Engineer: The target is a TLP18.3, Psb32 and MOLO-1 founding protein of phosphatase from Fodinibius, possibly just one domain: MATQELLTEEEEQQIIAAINKTEQKTTGEVRVHIQKQCNGNALEHAARIFHDLGMDATKRKNGVLIYIAFEDHKAAVYAGKGIDKQVQEGYWNDVLNILLTHFKKDEFAKGIQEAISEVAGKLAELYPYEHDDIDELTNEISYQDN

The starting binder is an antibody Fv: VH: QVQLQESGPGLVKPSETLSLTCTVSGFSIDDYYWHWVRQAPGKGLEWLGVIRDDGSTSYNTPFTSRLTISVDTSKNQFSLKLSSVTAADTAVYYCARQGDPQRFHWGQGTLVTVSS VL: EIVLTQSPDFQSVTPKEKVTITCRASQSLIGSLHWYQQKPDQSPKLLIKHASSLHSGIPSRFSGSGSGTDFTLTINSLEAEDAATYYCQQAYNLPKTFGQGTKLEIK

Modelled complex:
Amino acid sequence: MATQELLTEEEEQQIIAAINKTEQKTTGEVRVHIQKQCNGNALEHAARIFHDLGMDATKRKNGVLIYIAFEDHKAAVYAGKGIDKQVQEGYWNDVLNILLTHFKKDEFAKGIQEAISEVAGKLAELYPYEHDDIDELTNEISYQDN
Amino acid sequence: QVQLQESGPGLVKPSETLSLTCTVSGFSIDDYYWHWVRQAPGKGLEWLGVIRDDGSTSYNTPFTSRLTISVDTSKNQFSLKLSSVTAADTAVYYCARQGDPQRFHWGQGTLVTVSS
Amino acid sequence: EIVLTQSPDFQSVTPKEKVTITCRASQSLIGSLHWYQQKPDQSPKLLIKHASSLHSGIPSRFSGSGSGTDFTLTINSLEAEDAATYYCQQAYNLPKTFGQGTKLEIK
């Protein structure tokens, strides 16, 4: 499988842990998509995956997708309209450069983890997650562990 | 409190078109993605397709020639049409909202039986 | 399409015991796996998102783990109300797919 050609099991576990840690701090979402080849423009492929998976199906539009086609040596960062409007010009290129700098050193897992950490910090700043503010769960089905 | 309600005929004859509507309460249909999922009696869940806030659709491969999902913004509803049905299309049909956080919020489900 | 295989298909369990349900994917999901609970004549309900994130309002006796292709749902002290069918679902690629389900019954 493409992911296992690029990442060890331990490296993948670390990336998943970083994604989950992000979700504990923010209402935003970060995902990673890895494949061998994209056969075209990486950003366009990232946008298609982003929309196919419904990462833009949120009121705040605050999802971020880190996309990698490693045999093509391509990467992209695609963000929802909500968070894109809240960051400074050039921010997504800065995140992409974190990835590309590490990829030049064959440090794929480290690059992905640092990109997640950068985005997680921004998401936590802009869209903080607090237990008492989950109105959607309270309105449908909710119960709590004491 | 019901936020998604499926409606439509519970019985459809073979070769005809199965037509269901999901009425959405408490949410604007323009803000989210809307899914149809079905569950044949005694079987697991099967994703049928999605209509997005921009009107684009994606359908599960077996259904691409038979399935249409559409939106009526004025009624805050989205719909499913499945043509040329057979007994294999007998199932409970669920509509679902893909919301914030990214999860399905399911309707109550409606049983549709395909029989002569 | 990504195939999800759950194990076991069925388990009869005693209250307060630990229950483990597994889900194996046909490819790596990078954590894009969710767990749902479905009680008879009810709609599915989200328990765990992204492999291990407990959904808000879900009791802490539920937990999720796993990476790559192997994922686990654990109920650490089963309660009678946990009798249900459990499904894993992947959101890594379209079409969205579900595991075949694991039915838990109370002895």

Where do they meet?

Analyst: With each chain numbered sequentially, the light chain covers the target's N-terminus, the helix from Glu12 to Glu23 and the strand from Arg31 to Ile34. The heavy chain mainly meets target His51 to Lys61, plus Glu29 and Glu136. Every structure and binding effect here is a prediction model's presumably sensible guess, not a measurement.

Engineer: What happens with heavy Gln102→Gly and light Ile30→Tyr?

Analyst: Heavy Gln102 rests against target Glu29 and hydrogen-bonds to the Gly54 backbone, while light Ile30 nestles among target Thr3, Val32 and Ile34. The pair is computed to be unfavorable. No reliable pose emerges, so a lost bond and aromatic crowding are only possible explanations.

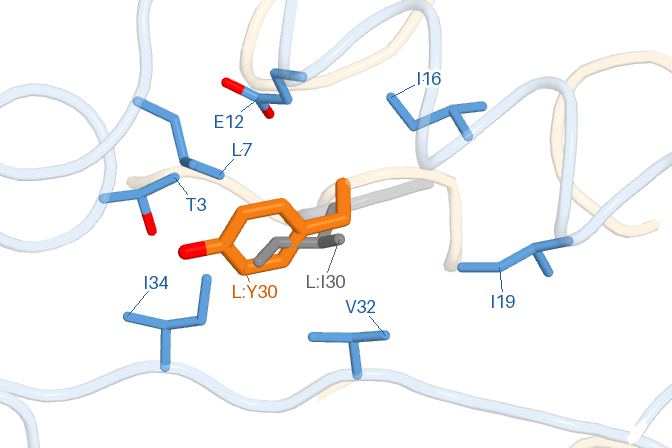
Light Ile30→Tyr overlaid on the earlier pose, with the old side chain gray, the new orange, and target residues including Thr3, Val32 and Ile34 blue. Throughout, dashed lines are the polar contacts of just the one model drawn; a bond that most other predictions lack is treated as absent in the text.

Engineer: And heavy Gln102→Leu with light Ser32→Arg?

Analyst: The glutamine has that same bond to target Gly54, and the serine grazes target Arg31. By the model, this variant is less likely to bind. Its placement is uncertain, but leucine's side chain cannot hydrogen-bond, and the new arginine might repel the target's.

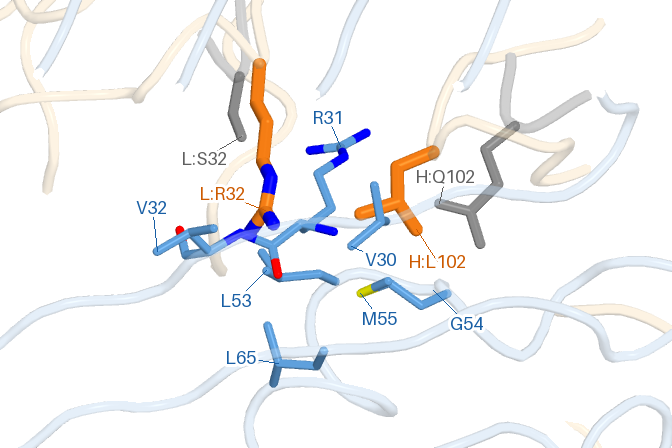
Heavy Gln102→Leu and light Ser32→Arg overlaid on the earlier pose, near target Arg31, Leu53 and Gly54.

Engineer: What about heavy Asp100→Leu with light Gly31→Trp?

Analyst: The aspartate lies against target Thr58, and the glycine just reaches target Ile16. Together the mutations are computed to be unfavorable. Without a trustworthy pose, I can only suggest that leucine suits the polar loop poorly or tryptophan lacks room.

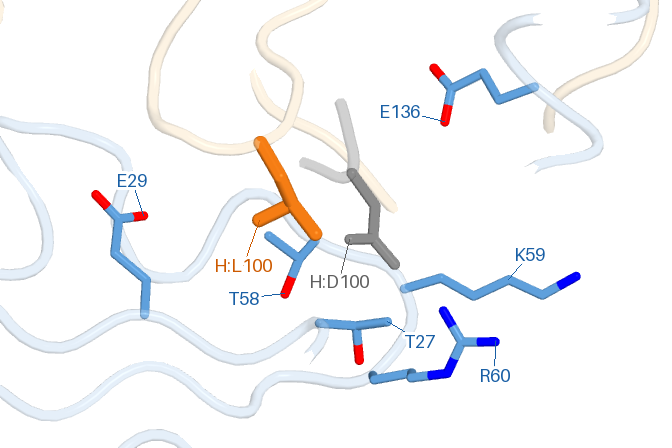
Heavy Asp100→Leu overlaid on the earlier pose, near target Thr58, Lys59 and Arg60.

Engineer: How does light Tyr92→Phe fare?

Analyst: This CDR-L3 tyrosine leans on target His33 and hydrogen-bonds to the Ile34 backbone. The model finds the mutant less likely to bind and cannot place it with confidence. Since only the hydroxyl is removed, that backbone bond probably matters.

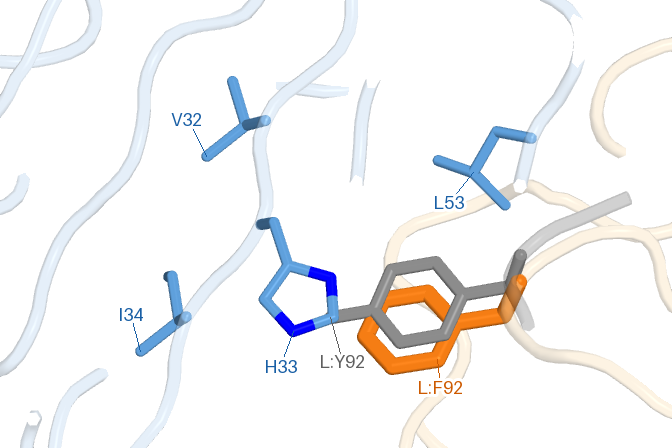
Light Tyr92→Phe beside target His33 and Ile34.

Engineer: What do heavy Tyr33→Arg and heavy Asp100→Lys do?

Analyst: The CDR-H1 tyrosine covers target Gly54, Asp56 and Ala57, and the aspartate meets target Thr58. This round is computed to be unfavorable, so the starting design remains the baseline. There is no dependable pose, though added positive charge near target Lys59 and Arg60 could be responsible.

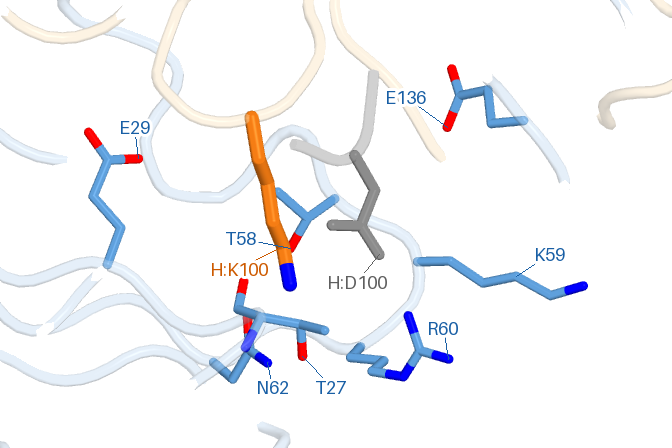
Heavy Asp100→Lys overlaid on the earlier pose, near target Thr58, Lys59 and Arg60.

Engineer: And light Ala91→Met?

Analyst: This CDR-L3 alanine only brushes target Leu53. The mutation is computed to be favorable and joins the baseline. Methionine makes no more of that contact, so local packing doesn't explain the gain. The pose shifts, however: heavy Asp31 and Asp100 gain hydrogen bonds to target Lys61 and Lys59 respectively, and heavy Tyr32 meets target Thr58. These may outweigh bonds lost to target His51 and Gln13.

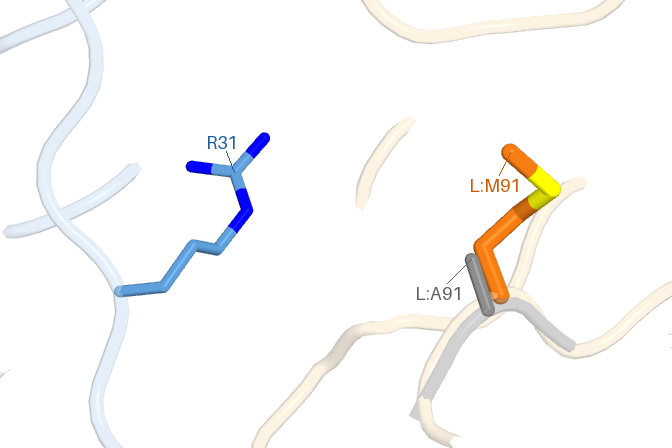
Light Ala91→Met beside target Arg31.

Engineer: What comes of heavy Tyr33→Val with light Ser53→Leu?

Analyst: The tyrosine still covers target Gly54, Asp56 and Ala57, while the CDR-L2 serine now scarcely reaches target Asn20. By the model, the pair is far more likely to bind, and both mutations carry forward.

In a shifted pose, valine keeps only target Ala57, and leucine lies along target Asn20, Glu23 and Gln24. Heavy Arg52 gains bonds to the backbone of target His51 and Asp52. Better helix coverage and a less bulky CDR-H1 might both contribute.

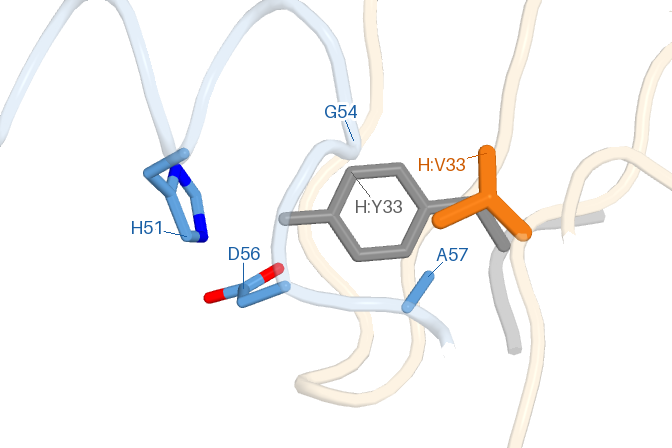
Heavy Tyr33→Val near target Gly54, Asp56 and Ala57.

Engineer: What if light Leu53→Ser restores the serine?

Analyst: That removes the leucine spanning target Asn20, Glu23 and Gln24. The reversal is computed to be unfavorable, so leucine stays. Serine touches only target Asn20, although light His50 gains a bond to target Glu23. Leucine therefore contributes in its own right, probably by covering the carbon portions of those polar side chains.

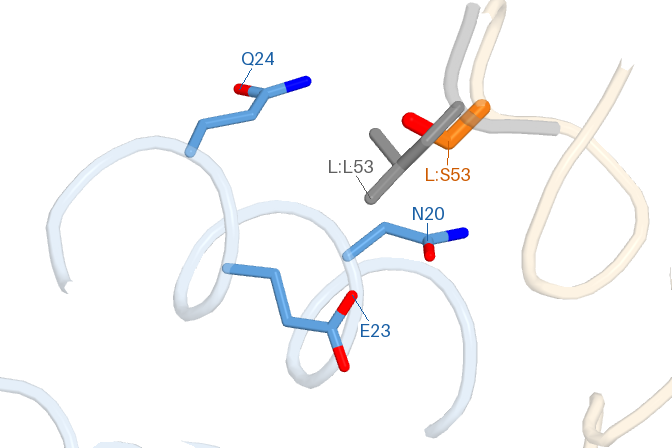
Light Leu53→Ser beside target Asn20, Glu23 and Gln24.

Engineer: How about heavy Arg52→Tyr?

Analyst: This CDR-H2 arginine sits against target His51 and Asp52, hydrogen-bonding to both backbones. With tyrosine, the model rates binding far less likely. The ring keeps the packing and the bond to target Asp52, but the His51 bond disappears, as does heavy Asp54's packing there. A looser hold on target His51 may be the cost.

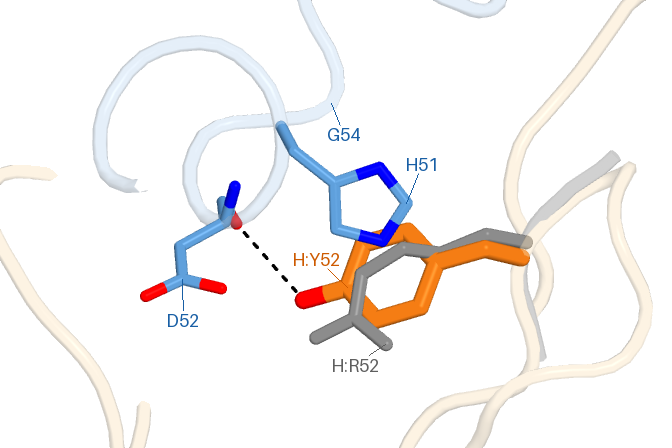
Heavy Arg52→Tyr beside target His51 and Asp52.

Engineer: And heavy Arg103→Lys?

Analyst: The CDR-H3 arginine forms a salt bridge with target Glu136. The swap is computed to be unfavorable. Lysine loses the bridge and merely skims target Asp132 and Asp133, while neighboring CDR-H3 bonds to target Gly54 and Lys59 vanish. Arginine's reach and broad tip seem to matter beyond its charge.

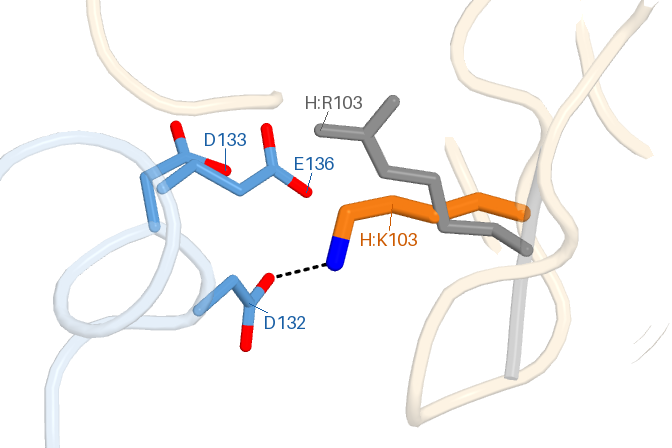
Heavy Arg103→Lys near target Asp132, Asp133 and Glu136.

Engineer: What does heavy Gly99→His do?

Analyst: The glycine makes only glancing contact with target Ala57. Histidine is computed to be strongly unfavorable, leaving the baseline unchanged. It meets target Asp135 and bonds to its backbone, but the pose moves and CDR-H3 loses its bonds to target Gly54 and Lys59. Glycine's small size or flexibility probably lets this loop sit as it does.

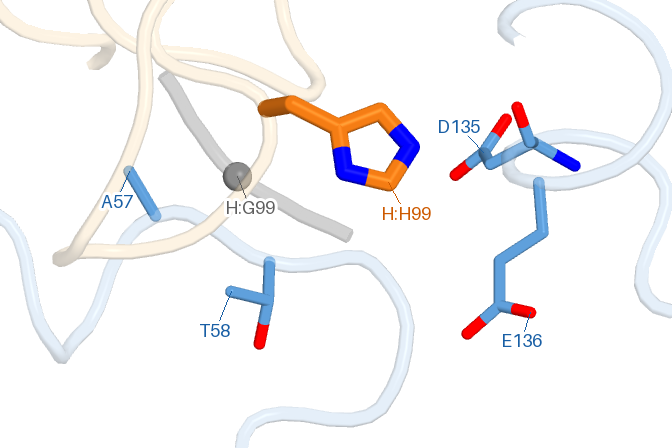
Heavy Gly99→His near target Ala57 and Asp135.

Engineer: What about heavy Arg52→Tyr together with heavy Pro101→Lys?

Analyst: The arginine holds target His51 and Asp52, while the proline hardly contacts target Asp133. This combination is more likely to bind, by the model, and becomes the baseline.

Tyrosine makes the same contacts as before. In a shifted pose, lysine lies against target Glu23, Thr27 and Glu29, bonds to the Glu23 and Thr26 backbones, and uses its own backbone to bond to Glu29. Heavy Gln102 also gains a bond to target Glu29, and heavy Ser56 to target His51. Since tyrosine alone fares badly, lysine appears to drive the gain, perhaps by capping exposed carbonyls at the helix's end.

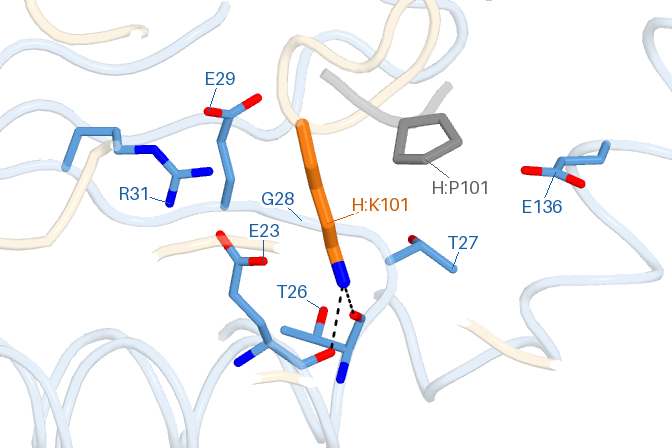
Heavy Pro101→Lys near target Glu23, Thr26, Thr27 and Glu29.

Engineer: And heavy Lys101→Leu with light Tyr92→Asn?

Analyst: The lysine holds that helix end, and the tyrosine holds target His33 and Ile34. The model makes this pair far less likely to bind and yields no convincing pose. Both sets of backbone bonds may suffer, as leucine has no side-chain donor and asparagine is short, but their shares cannot be separated.

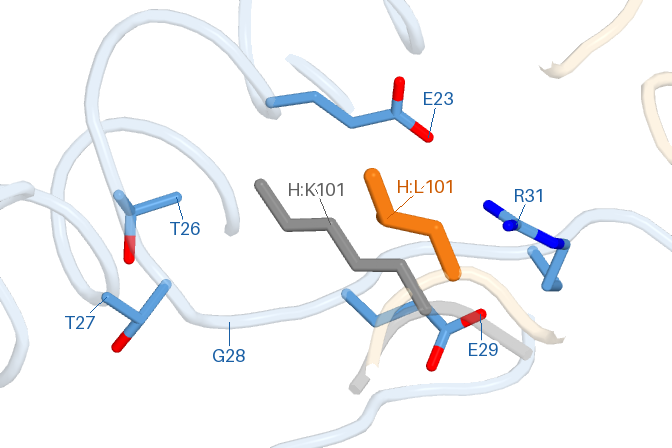
Heavy Lys101→Leu near target Glu23, Thr26 and Glu29.

Engineer: How do heavy Gln102→Glu and light Leu53→Ser fare?

Analyst: The glutamine now bonds to target Glu29 and touches target Leu53, while the light-chain leucine covers target Asn20 and Gln24. The round is computed to be strongly unfavorable. Glutamate gains a salt bridge to target Arg31 but loses the Glu29 bond, plausibly through charge repulsion, and serine retains little helix contact. Serine alone is already unfavorable in an earlier baseline, so glutamate's share is unclear.

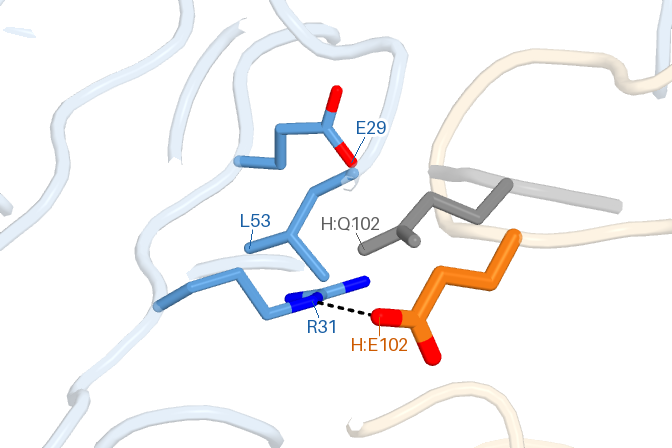
Heavy Gln102→Glu near target Glu29, Arg31 and Leu53.

Engineer: Which design is best overall?

Analyst: The one with heavy Val33, Tyr52 and Lys101, and light Leu53 and Met91. It has a confidently predicted interface and, by the model, is far more likely to bind than the start: VH: QVQLQESGPGLVKPSETLSLTCTVSGFSIDDYVWHWVRQAPGKGLEWLGVIYDDGSTSYNTPFTSRLTISVDTSKNQFSLKLSSVTAADTAVYYCARQGDKQRFHWGQGTLVTVSS VL: EIVLTQSPDFQSVTPKEKVTITCRASQSLIGSLHWYQQKPDQSPKLLIKHASLLHSGIPSRFSGSGSGTDFTLTINSLEAEDAATYYCQQMYNLPKTFGQGTKLEIK

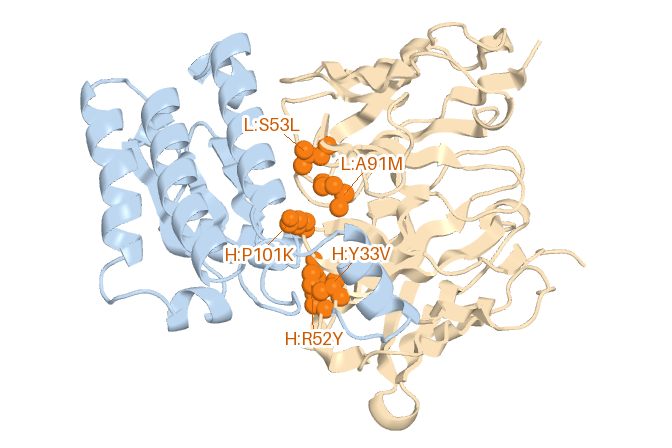
The final complex, with the target pale blue, the binder pale orange and side chains changed from the start as orange spheres.

Engineer: So what does this target want from a binder?

Analyst: The predictions favor side chains that hydrogen-bond to its exposed backbone: lysine at heavy 101 for the helix end, and tyrosine at light 92 for the strand. They also favor leucine at light 53 along the helix and methionine at light 91, whose benefit seems indirect. Heavy Gln102, a neutral donor, heavy Asp100, which ends up bridging to target Arg60, and the compact hydrophobic light Ile30 and heavy Val33 look worth keeping, though none is varied alone.

Heavy 52 holds target His51 and Asp52. Arginine is preferred there alongside heavy Pro101, and is untested with Lys101. The predictions discourage histidine in place of heavy Gly99 and, in the baselines tried, even conservative swaps that drop a polar contact, such as light Tyr92→Phe and heavy Arg103→Lys.